Student: The target is a Rieske domain-containing protein, with this sequence: MSFVKVAALPDHADPVFEVVGEGRPIALCRIDNEWRAIGGVCPHRGGPLGHGALEGEHLLCPWHAWAFHTATGANDFDPTCRVATYDVKVENGEIWIDLA
The starting binder is an antibody Fv: VH: EVQLLESGGGLVQPGGSLRLSCAASGFTFSSFAISWVRQAPGKGLEWVSSITSNGSYIYYADSVKGRFTISRDNSKNTLYLQMNSLRAEDTAVYYCARLRALPGGSESWQPVWGQGTTVTVSS VL: QAVLTQPASLSASPGASASLTCTLRSGFDVGDMQIYWYQQKPGSPPQYLLRYESDSLKQQGSGVPSRFSGSKDASANAGILLISGLQSEDEADYYCMILQNLLYVFGGGTKLTVL

A model of the two together, with the target as the first chain:
């Protein structure tokens, strides 16, 4: 496992935001009290998933509303479409992601 | 059966206020964004406002910003629209709608509309 | 801002086909959009008909007859609702809808008359 620090724990209420891990955009999502991380580039047209909105456990791309399950990375409509998922841990007020 | 049931419409004078409610049943209300859409007599559909499943994001049409407030109470499966500073052009049937479907276990994933509640703003 | 334009009215004969267009404003590409279609009969709320992204990514509404289908015309930058084998009960108002920048956009609606 190869965890890298990507952010301090946010002090704002926004449950979705973009971070960068080793040059890759990552969408960080807070589901209840759990942090989840998925690839930050929508495979549809390259939209910024970290600027999207949560609907239940799915993250909607802000451009065309393609939705991805935050635990599995799977698209809700196209079974051949998914984004990467990453393990997340929080230590000492910092968010770490396993990019391996 | 998935249902959305609006209430609270009525006759109100310009500048007045009215609060609409929408009771949801037959699906996990807290898993879906819900919207208000209105239709003036003889006119088309106009999106008014949407609120995400947990209320984190709220969107308004420019025509209602600053006058209308959408909210939800997931413990009561209820959507609300507080309408202030009402104008004659707000006269319409107001629909509660789940305009997008997302995957869920045994939940229906299709858009669904309520029957509507009529708001008349007249002096 | 995305804008959807529909012709105000359309007439067609029973048994014929009607092609209802939903034209997306220049500067936006219909090929990128999930297009929702709704039918509304007088005195009733809208009813979901179908959602169309592509021939491999589409959804028919529950109980909606197969004679209703979606497509896109890239050269016109338009979504299309095709109704074949027109029946008198197909006389209704038809609306298209998209979601762009997390905002909903409805077309102005088309009144279909079956004569």
């Amino acid at each position: 496992m190869s965890f890298v620090k990507v952010a301090a724990l946010p002090d704002h209420a926004d449950p979705v935001f973009e971070v960068v891990g080793e040059g890759r955009p990552i969408a960080l999502c807070r589901i209840d009290n759990e942090w989840r991380a998925i690839g930050g580039v929508c495979p549809h047209r390259g939209g910024p998933l970290g600027h999207g909105a949560l609907e239940g456990e799915h993250l909607l791309c802000p451009w065309h509303a393609w939705a991805f399950h935050t635990a599995t990375g799977a698209n809700d409509f196209d079974p051949t479409c998914r984004v990467a998922t990453y393990d997340v841990k929080v230590e000492n007020g910092e968010i770490w992601i396993d990019l391996a | 059966e998935v249902q959305l049931l609006e209430s609270g419409g009525g006759l109100v004078q310009p500048g007045g206020s009215l609060r609409l409610s929408c009771a949801a049943s037959g699906f996990t209300f807290s898993s879906f964004a819900i919207s208000w859409v209105r239709q003036a007599p003889g006119k088309g559909l106009e999106w008014v406002s949407s609120i995400t499943s947990n209320g984190s994001y709220i969107y308004y049409a420019d025509s209602v910003k600053g006058r209308f407030t959408i909210s939800r109470d997931n413990s009561k499966n209820t959507l609300y629209l507080q309408m202030n500073s009402l104008r004659a052009e707000d006269t319409a049937v107001y629909y509660c709608a789940r305009l997008r479907a997302l995957p869920g276990g045994s939940e229906s994933w299709q858009p669904v509309w309520g029957q509507g509640t009529t708001v008349t703003v007249s002096s | 801002q995305a804008v959807l334009t529909q012709p105000a009215s359309l007439s067609a004969s029973p048994g014929a086909s009607a092609s209802l267009t939903c034209t997306l404003r220049s500067g936006f590409d219909v090929g990128d959009m999930q297009i929702y279609w709704y039918q509304q009969k007088p005195g009733s709320p809208p009813q979901y008909l179908l959602r169309y992204e592509s021939d491999s990514l589409k959804q028919q509404g529950s109980g909606v007859p197969s004679r209703f289908s979606g497509s896109k015309d890239a050269s016109a930058n338009a979504g299309i609702l095709l109704i074949s084998g027109l029946q008198s009960e197909d006389e209704a108002d038809y609306y298209c809808m998209i979601l762009q920048n997390l905002l909903y956009v409805f077309g102005g609606g088309t009144k279909l008359t079956v004569l």
Where does it sit?

Tutor: On strands carrying A53 to E55, L60, A65 and W66, and on loops including D14, P15, R45, P62 to H64, and D76 to D78. All structures and outcomes here are computed predictions, not measurements. Antibody residues take H: or L: for the heavy or light chain, unprefixed residues are the target's, and numbering is sequential along each chain.

Student: Each mutant is compared with its parent, the best design so far. What about H:F32Y with L:D32N?

Tutor: H:F32 grazes E55, while L:D32 lies against H64 and forms a salt bridge with R45. The pair is predicted to be tolerated, with no real gain, so the parent stays. H:Y32 has no stable contact, and L:N32 hydrogen-bonds to R45, perhaps compensating for the lost charge.

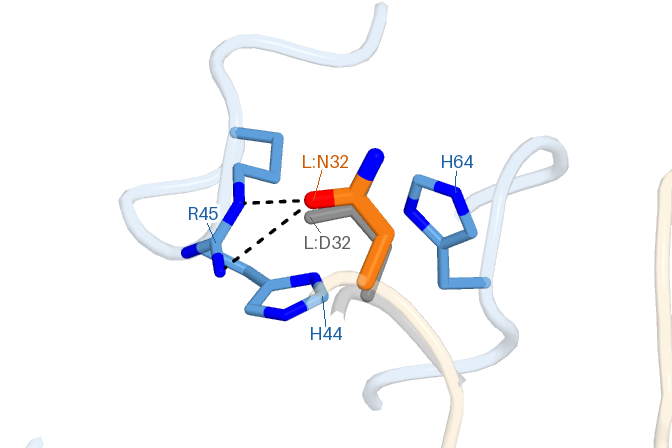
L:D32N beside H44, R45 and H64, with the old side chain gray, the new one orange and target residues blue. Only one of the repeated predictions is pictured each time, with dashes for its possible hydrogen bonds; the text follows the consensus of the predictions, so the two can differ.

Student: And H:T52R with L:L57S?

Tutor: H:T52 brushes L54 and E55; L:L57 rests on W66, F77 and D78. Predicted affinity hardly moves, and the parent remains. H:R52 meets A53, while the small serine only skims F77. Contacts gained and lost elsewhere may balance out.

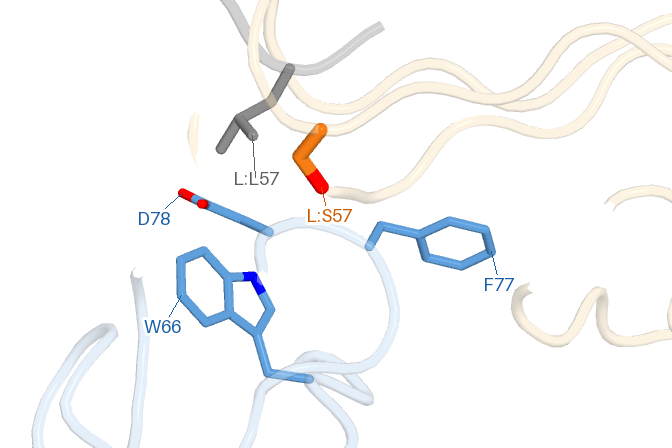
L:L57S with W66, F77 and D78.

Student: What about H:S53K, H:S56G and L:L57Y?

Tutor: H:S53 hydrogen-bonds to the G56 backbone, H:S56 touches P15, and L:L57 covers W66, F77 and D78. This mutant is predicted to bind about equally well and is not kept. Glycine gives up P15, but lysine reaches L54, and tyrosine keeps both aromatic neighbours while hydrogen-bonding to D76, plausibly an even trade.

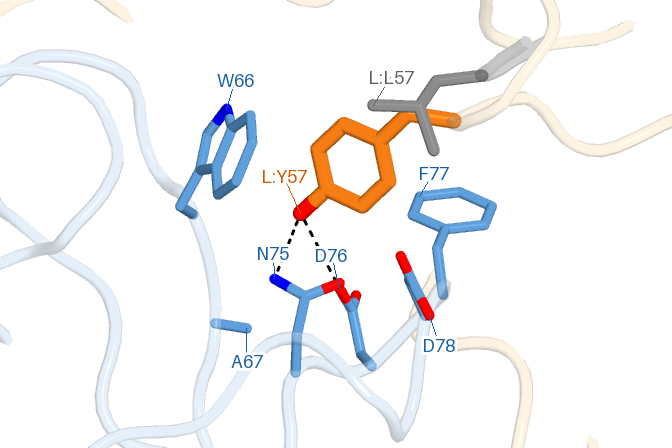
L:L57Y near W66, D76, F77 and D78.

Student: How do H:A33N and H:T52S fare?

Tutor: H:A33 makes a backbone hydrogen bond to E55, and H:T52 lightly touches L54 and E55. The pair is expected to enhance affinity greatly, making this the new parent. H:N33 keeps the bond and also nestles against E55, while H:S52 only brushes L54. A closer polar fit around the glutamate may explain it, though neither substitution is tested alone.

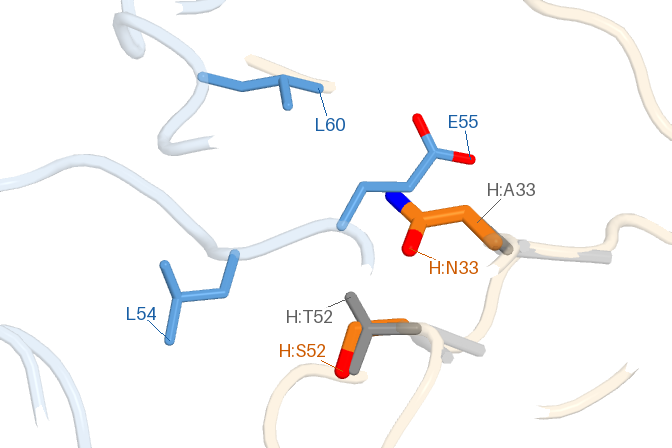
H:A33N and H:T52S with L54, E55 and L60.

Student: What happens with H:S53D and L:D32I?

Tutor: H:S53 contacts E55 and bonds to the G56 backbone; L:D32 pairs with R45 and touches H64. The mutant is predicted to bind far worse and is dropped. It cannot be placed reliably on the target, so its contacts are unknown. Repulsion between the new aspartate and E55 is one possibility.

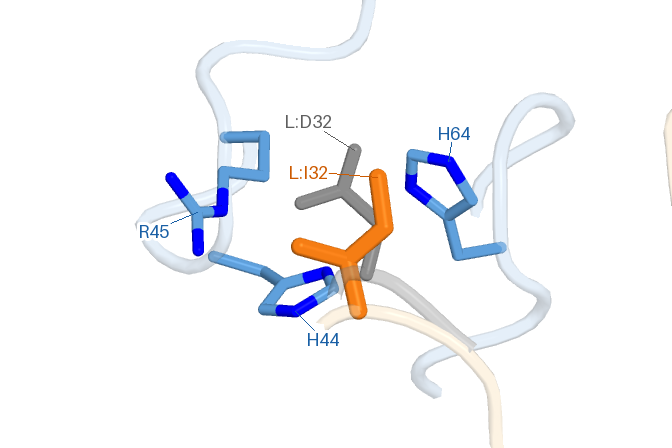
L:D32I with H44, R45 and H64.

Student: And H:F32N with L:D32F?

Tutor: H:F32 skims E55, and L:D32 again engages R45 and H64. Expected affinity is about unchanged, as is the parent. H:N32 remains peripheral, and L:F32 lies against R45 and H64, suggesting that the salt bridge is dispensable.

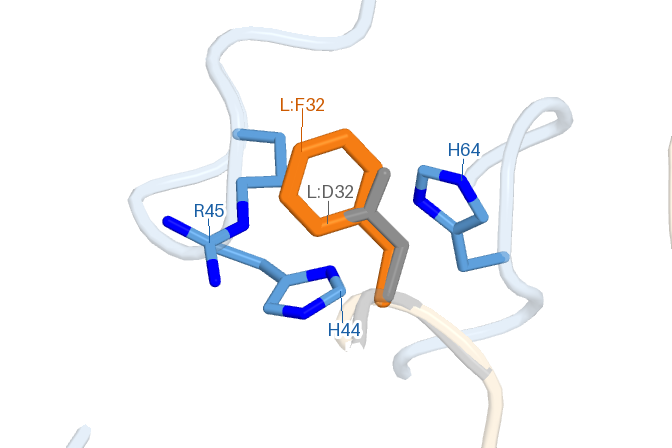
L:D32F beside H44, R45 and H64.

Student: What of H:N33T, H:Y57F and L:R51N?

Tutor: H:N33 holds E55, H:Y57 rests on P15 and A53 while bonding to the V16 backbone, and the framework residue L:R51 leans on F77. Together the substitutions are predicted to be very damaging and are not kept. Threonine hydrogen-bonds to E55, but H:R100 loses its salt bridge there. Phenylalanine, lacking the hydroxyl, touches V16 without bonding, and L:N51 scarcely reaches F77. Any of these losses could contribute.

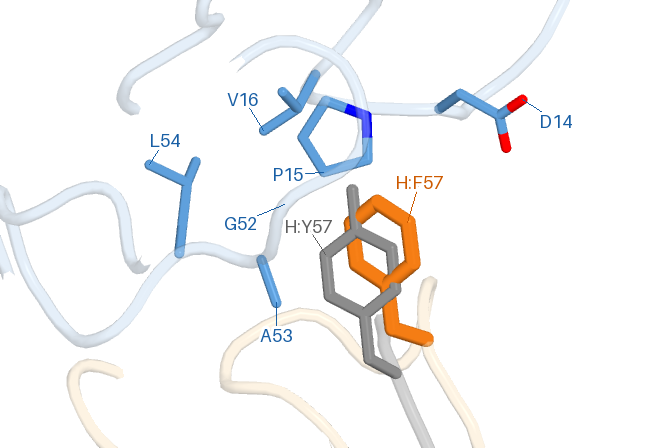
H:Y57F among D14, P15, V16 and A53.

Student: Suppose we take H:N33S, H:Y57S and H:R100K?

Tutor: H:N33 and H:Y57 have those same contacts, while H:R100 lies on L60 and forms salt bridges with E55 and D76. Predicted binding is far worse, so the parent stands. H:S33 still bonds to E55, but H:S57 loses touch with the target. Lysine rests on L60 and A65 with neither salt bridge, perhaps because spanning both acids takes arginine's broad guanidinium group.

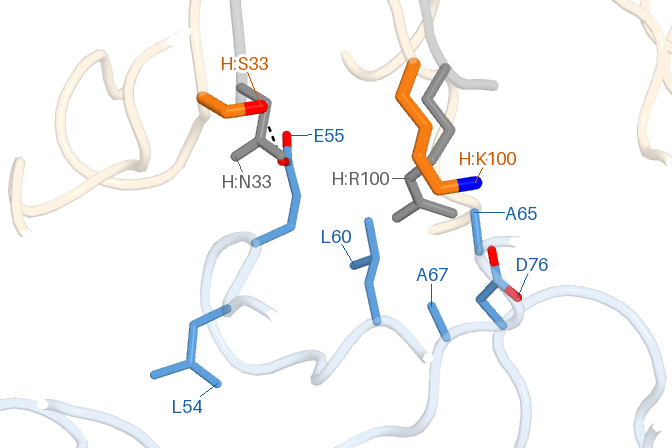
H:R100K and H:N33S near E55, L60, A65 and D76.

Student: And H:N33A, H:R100K and L:E53Y?

Tutor: H:N33 meets E55, H:R100 bridges E55 and D76, and L:E53 sits against W66. This set is expected to reduce affinity sharply and is discarded. Tyrosine keeps W66 and adds a hydrogen bond to H44, but alanine retains only the backbone bond and lysine only L60. The looser hold on the acids probably outweighs that addition.

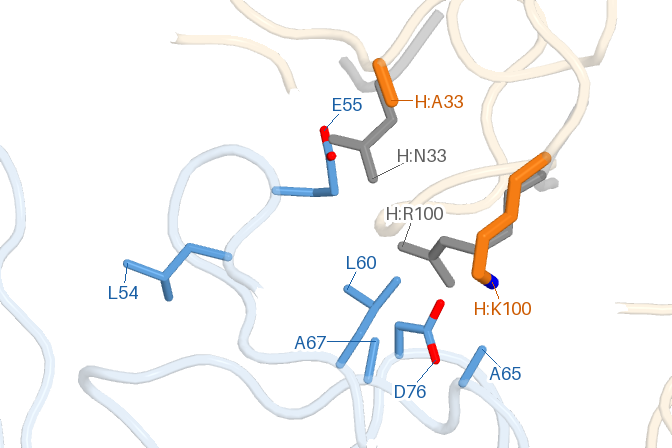
H:R100K and H:N33A near E55, L60 and D76.

Student: What do H:P103A and L:Q100H do?

Tutor: H:P103 rests against D76, and L:Q100 grazes P62 and W63. The mutant is predicted to bind better and becomes the parent. H:A103 forms a backbone-to-backbone hydrogen bond with D76, while histidine only brushes P62 to H64. Alanine has the amide hydrogen that proline lacks, a plausible explanation, although the substitutions come together.

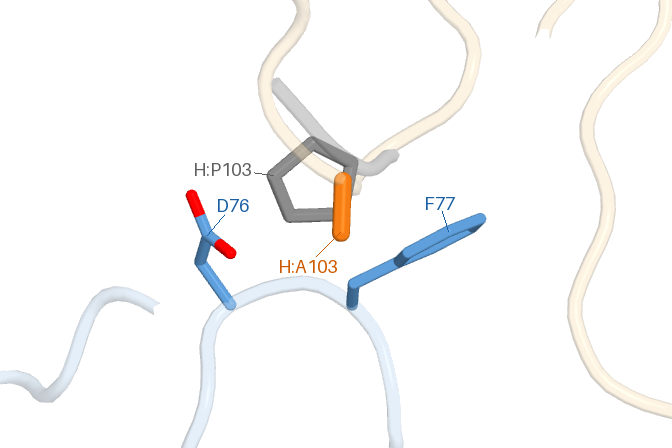
H:P103A with D76 and F77.

Student: How about H:S52T, H:N54D and L:L99I?

Tutor: H:S52 skims L54, H:N54 has no lasting contact, and L:L99 sits on A65. The combination is predicted to be advantageous, and all three carry forward. The restored threonine grazes A53 and L54, aspartate grazes P15, and isoleucine stays on A65. These small shifts do not explain the gain.

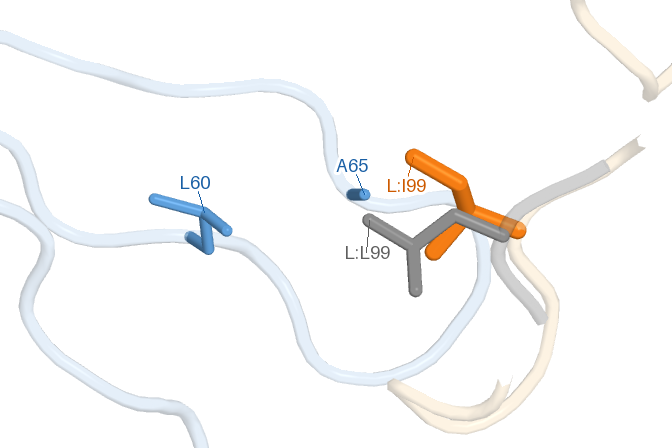
L:L99I beside L60 and A65.

Student: And H:N33Y with H:L102I?

Tutor: H:N33 fits against E55, while H:L102 lightly touches E55 and D76. Expected affinity falls steeply, so neither is kept. Tyrosine retains the backbone bond and spreads over L54, E55 and L60, and isoleucine meets D76, but H:Y57 loses a hydrogen bond to D14. The bulky ring may shift the heavy chain's seating.

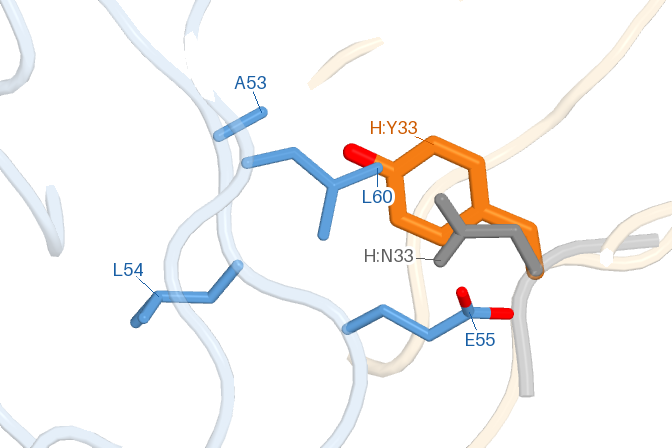
H:N33Y with A53, L54, E55 and L60.

Student: What about H:N33A with L:Q34E?

Tutor: H:N33 lies against E55, and L:Q34 against F77. This pair is predicted to be severely damaging, leaving the parent in place. Alanine keeps just its backbone bond, and glutamate makes only glancing contacts. Although L:R51 gains a salt bridge with D76, H:R100 loses its bridge to E55 and H:A103 its backbone bond with D76. Asparagine may help organize this network, or the added negative charge may disturb it.

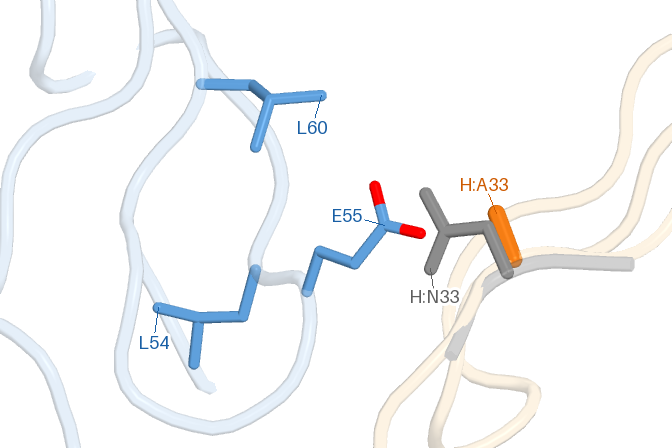
H:N33A beside L54, E55 and L60.

Student: And H:N33T with L:L57T?

Tutor: H:N33 holds E55, and L:L57 now covers F77 and D78. The mutant is predicted to bind much worse and is set aside. H:T33 hydrogen-bonds to E55 and L:T57 keeps only F77, while H:S53 loses its G56 bond and H:Y57 slips off P15 and A53. Simply bonding to E55 seems insufficient to reproduce asparagine's fit.

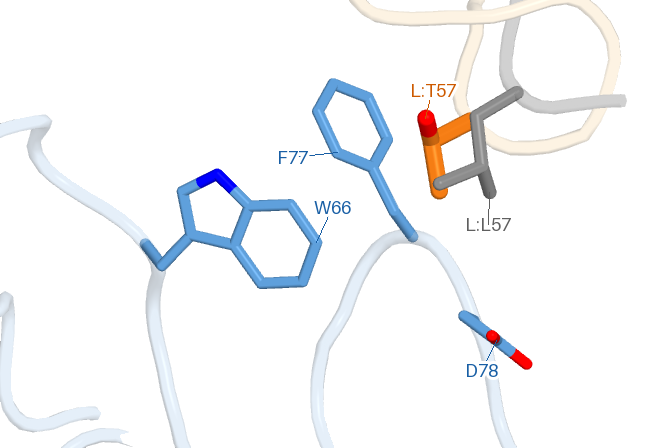
L:L57T with W66, F77 and D78.

Student: What comes of H:S31F and L:D32I?

Tutor: H:S31 bonds backbone to backbone with G56, and L:D32 pairs with R45 beside H64. These substitutions are expected to reduce affinity greatly, so the parent stays. Phenylalanine keeps the G56 bond. Isoleucine still touches R45 and H64, but the salt bridge goes, as does the backbone bond from L:G31 to R45. Since asparagine and phenylalanine appear tolerated in place of L:D32, isoleucine's branching near the backbone is a likelier cause than lost charge, though H:S31F may contribute.

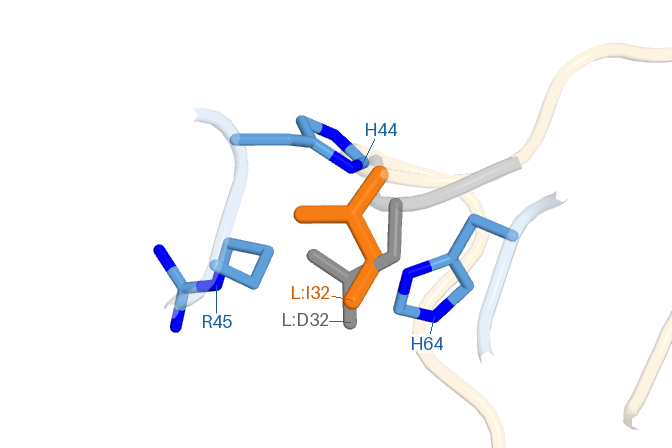
L:D32I near H44, R45 and H64.

Student: Which design ranks highest overall?

Tutor: The one differing from the start by H:A33N, H:N54D, H:P103A, L:L99I and L:Q100H. It is predicted to bind far better than the start, with a confidently modelled interface. Its sequence is: VH: EVQLLESGGGLVQPGGSLRLSCAASGFTFSSFNISWVRQAPGKGLEWVSSITSDGSYIYYADSVKGRFTISRDNSKNTLYLQMNSLRAEDTAVYYCARLRALAGGSESWQPVWGQGTTVTVSS VL: QAVLTQPASLSASPGASASLTCTLRSGFDVGDMQIYWYQQKPGSPPQYLLRYESDSLKQQGSGVPSRFSGSKDASANAGILLISGLQSEDEADYYCMIIHNLLYVFGGGTKLTVL

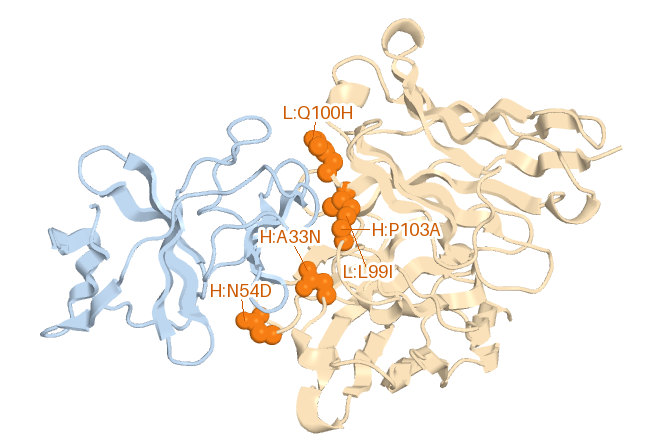
The whole final complex, with the target pale blue, the binder pale orange and side chains that differ from the start as orange spheres.

Student: So what does this target want from a binder?

Tutor: The predictions favor a close hold on E55 and D76: asparagine at H:33, arginine at H:100 spanning both acids, and a residue such as alanine at H:103 whose backbone can bond to D76. Around these, they favor keeping tyrosine at H:57 by D14 and P15, an aliphatic side chain at L:99 on A65, and light-chain contacts with W66 and F77. There is more freedom at H:32, and L:57 accepts serine or tyrosine.

They disfavor alanine, serine, threonine or tyrosine at H:33, lysine at H:100 and isoleucine at L:32. Because every mutant combines substitutions, these preferences are inferences, with asparagine at H:33 the most consistently supported.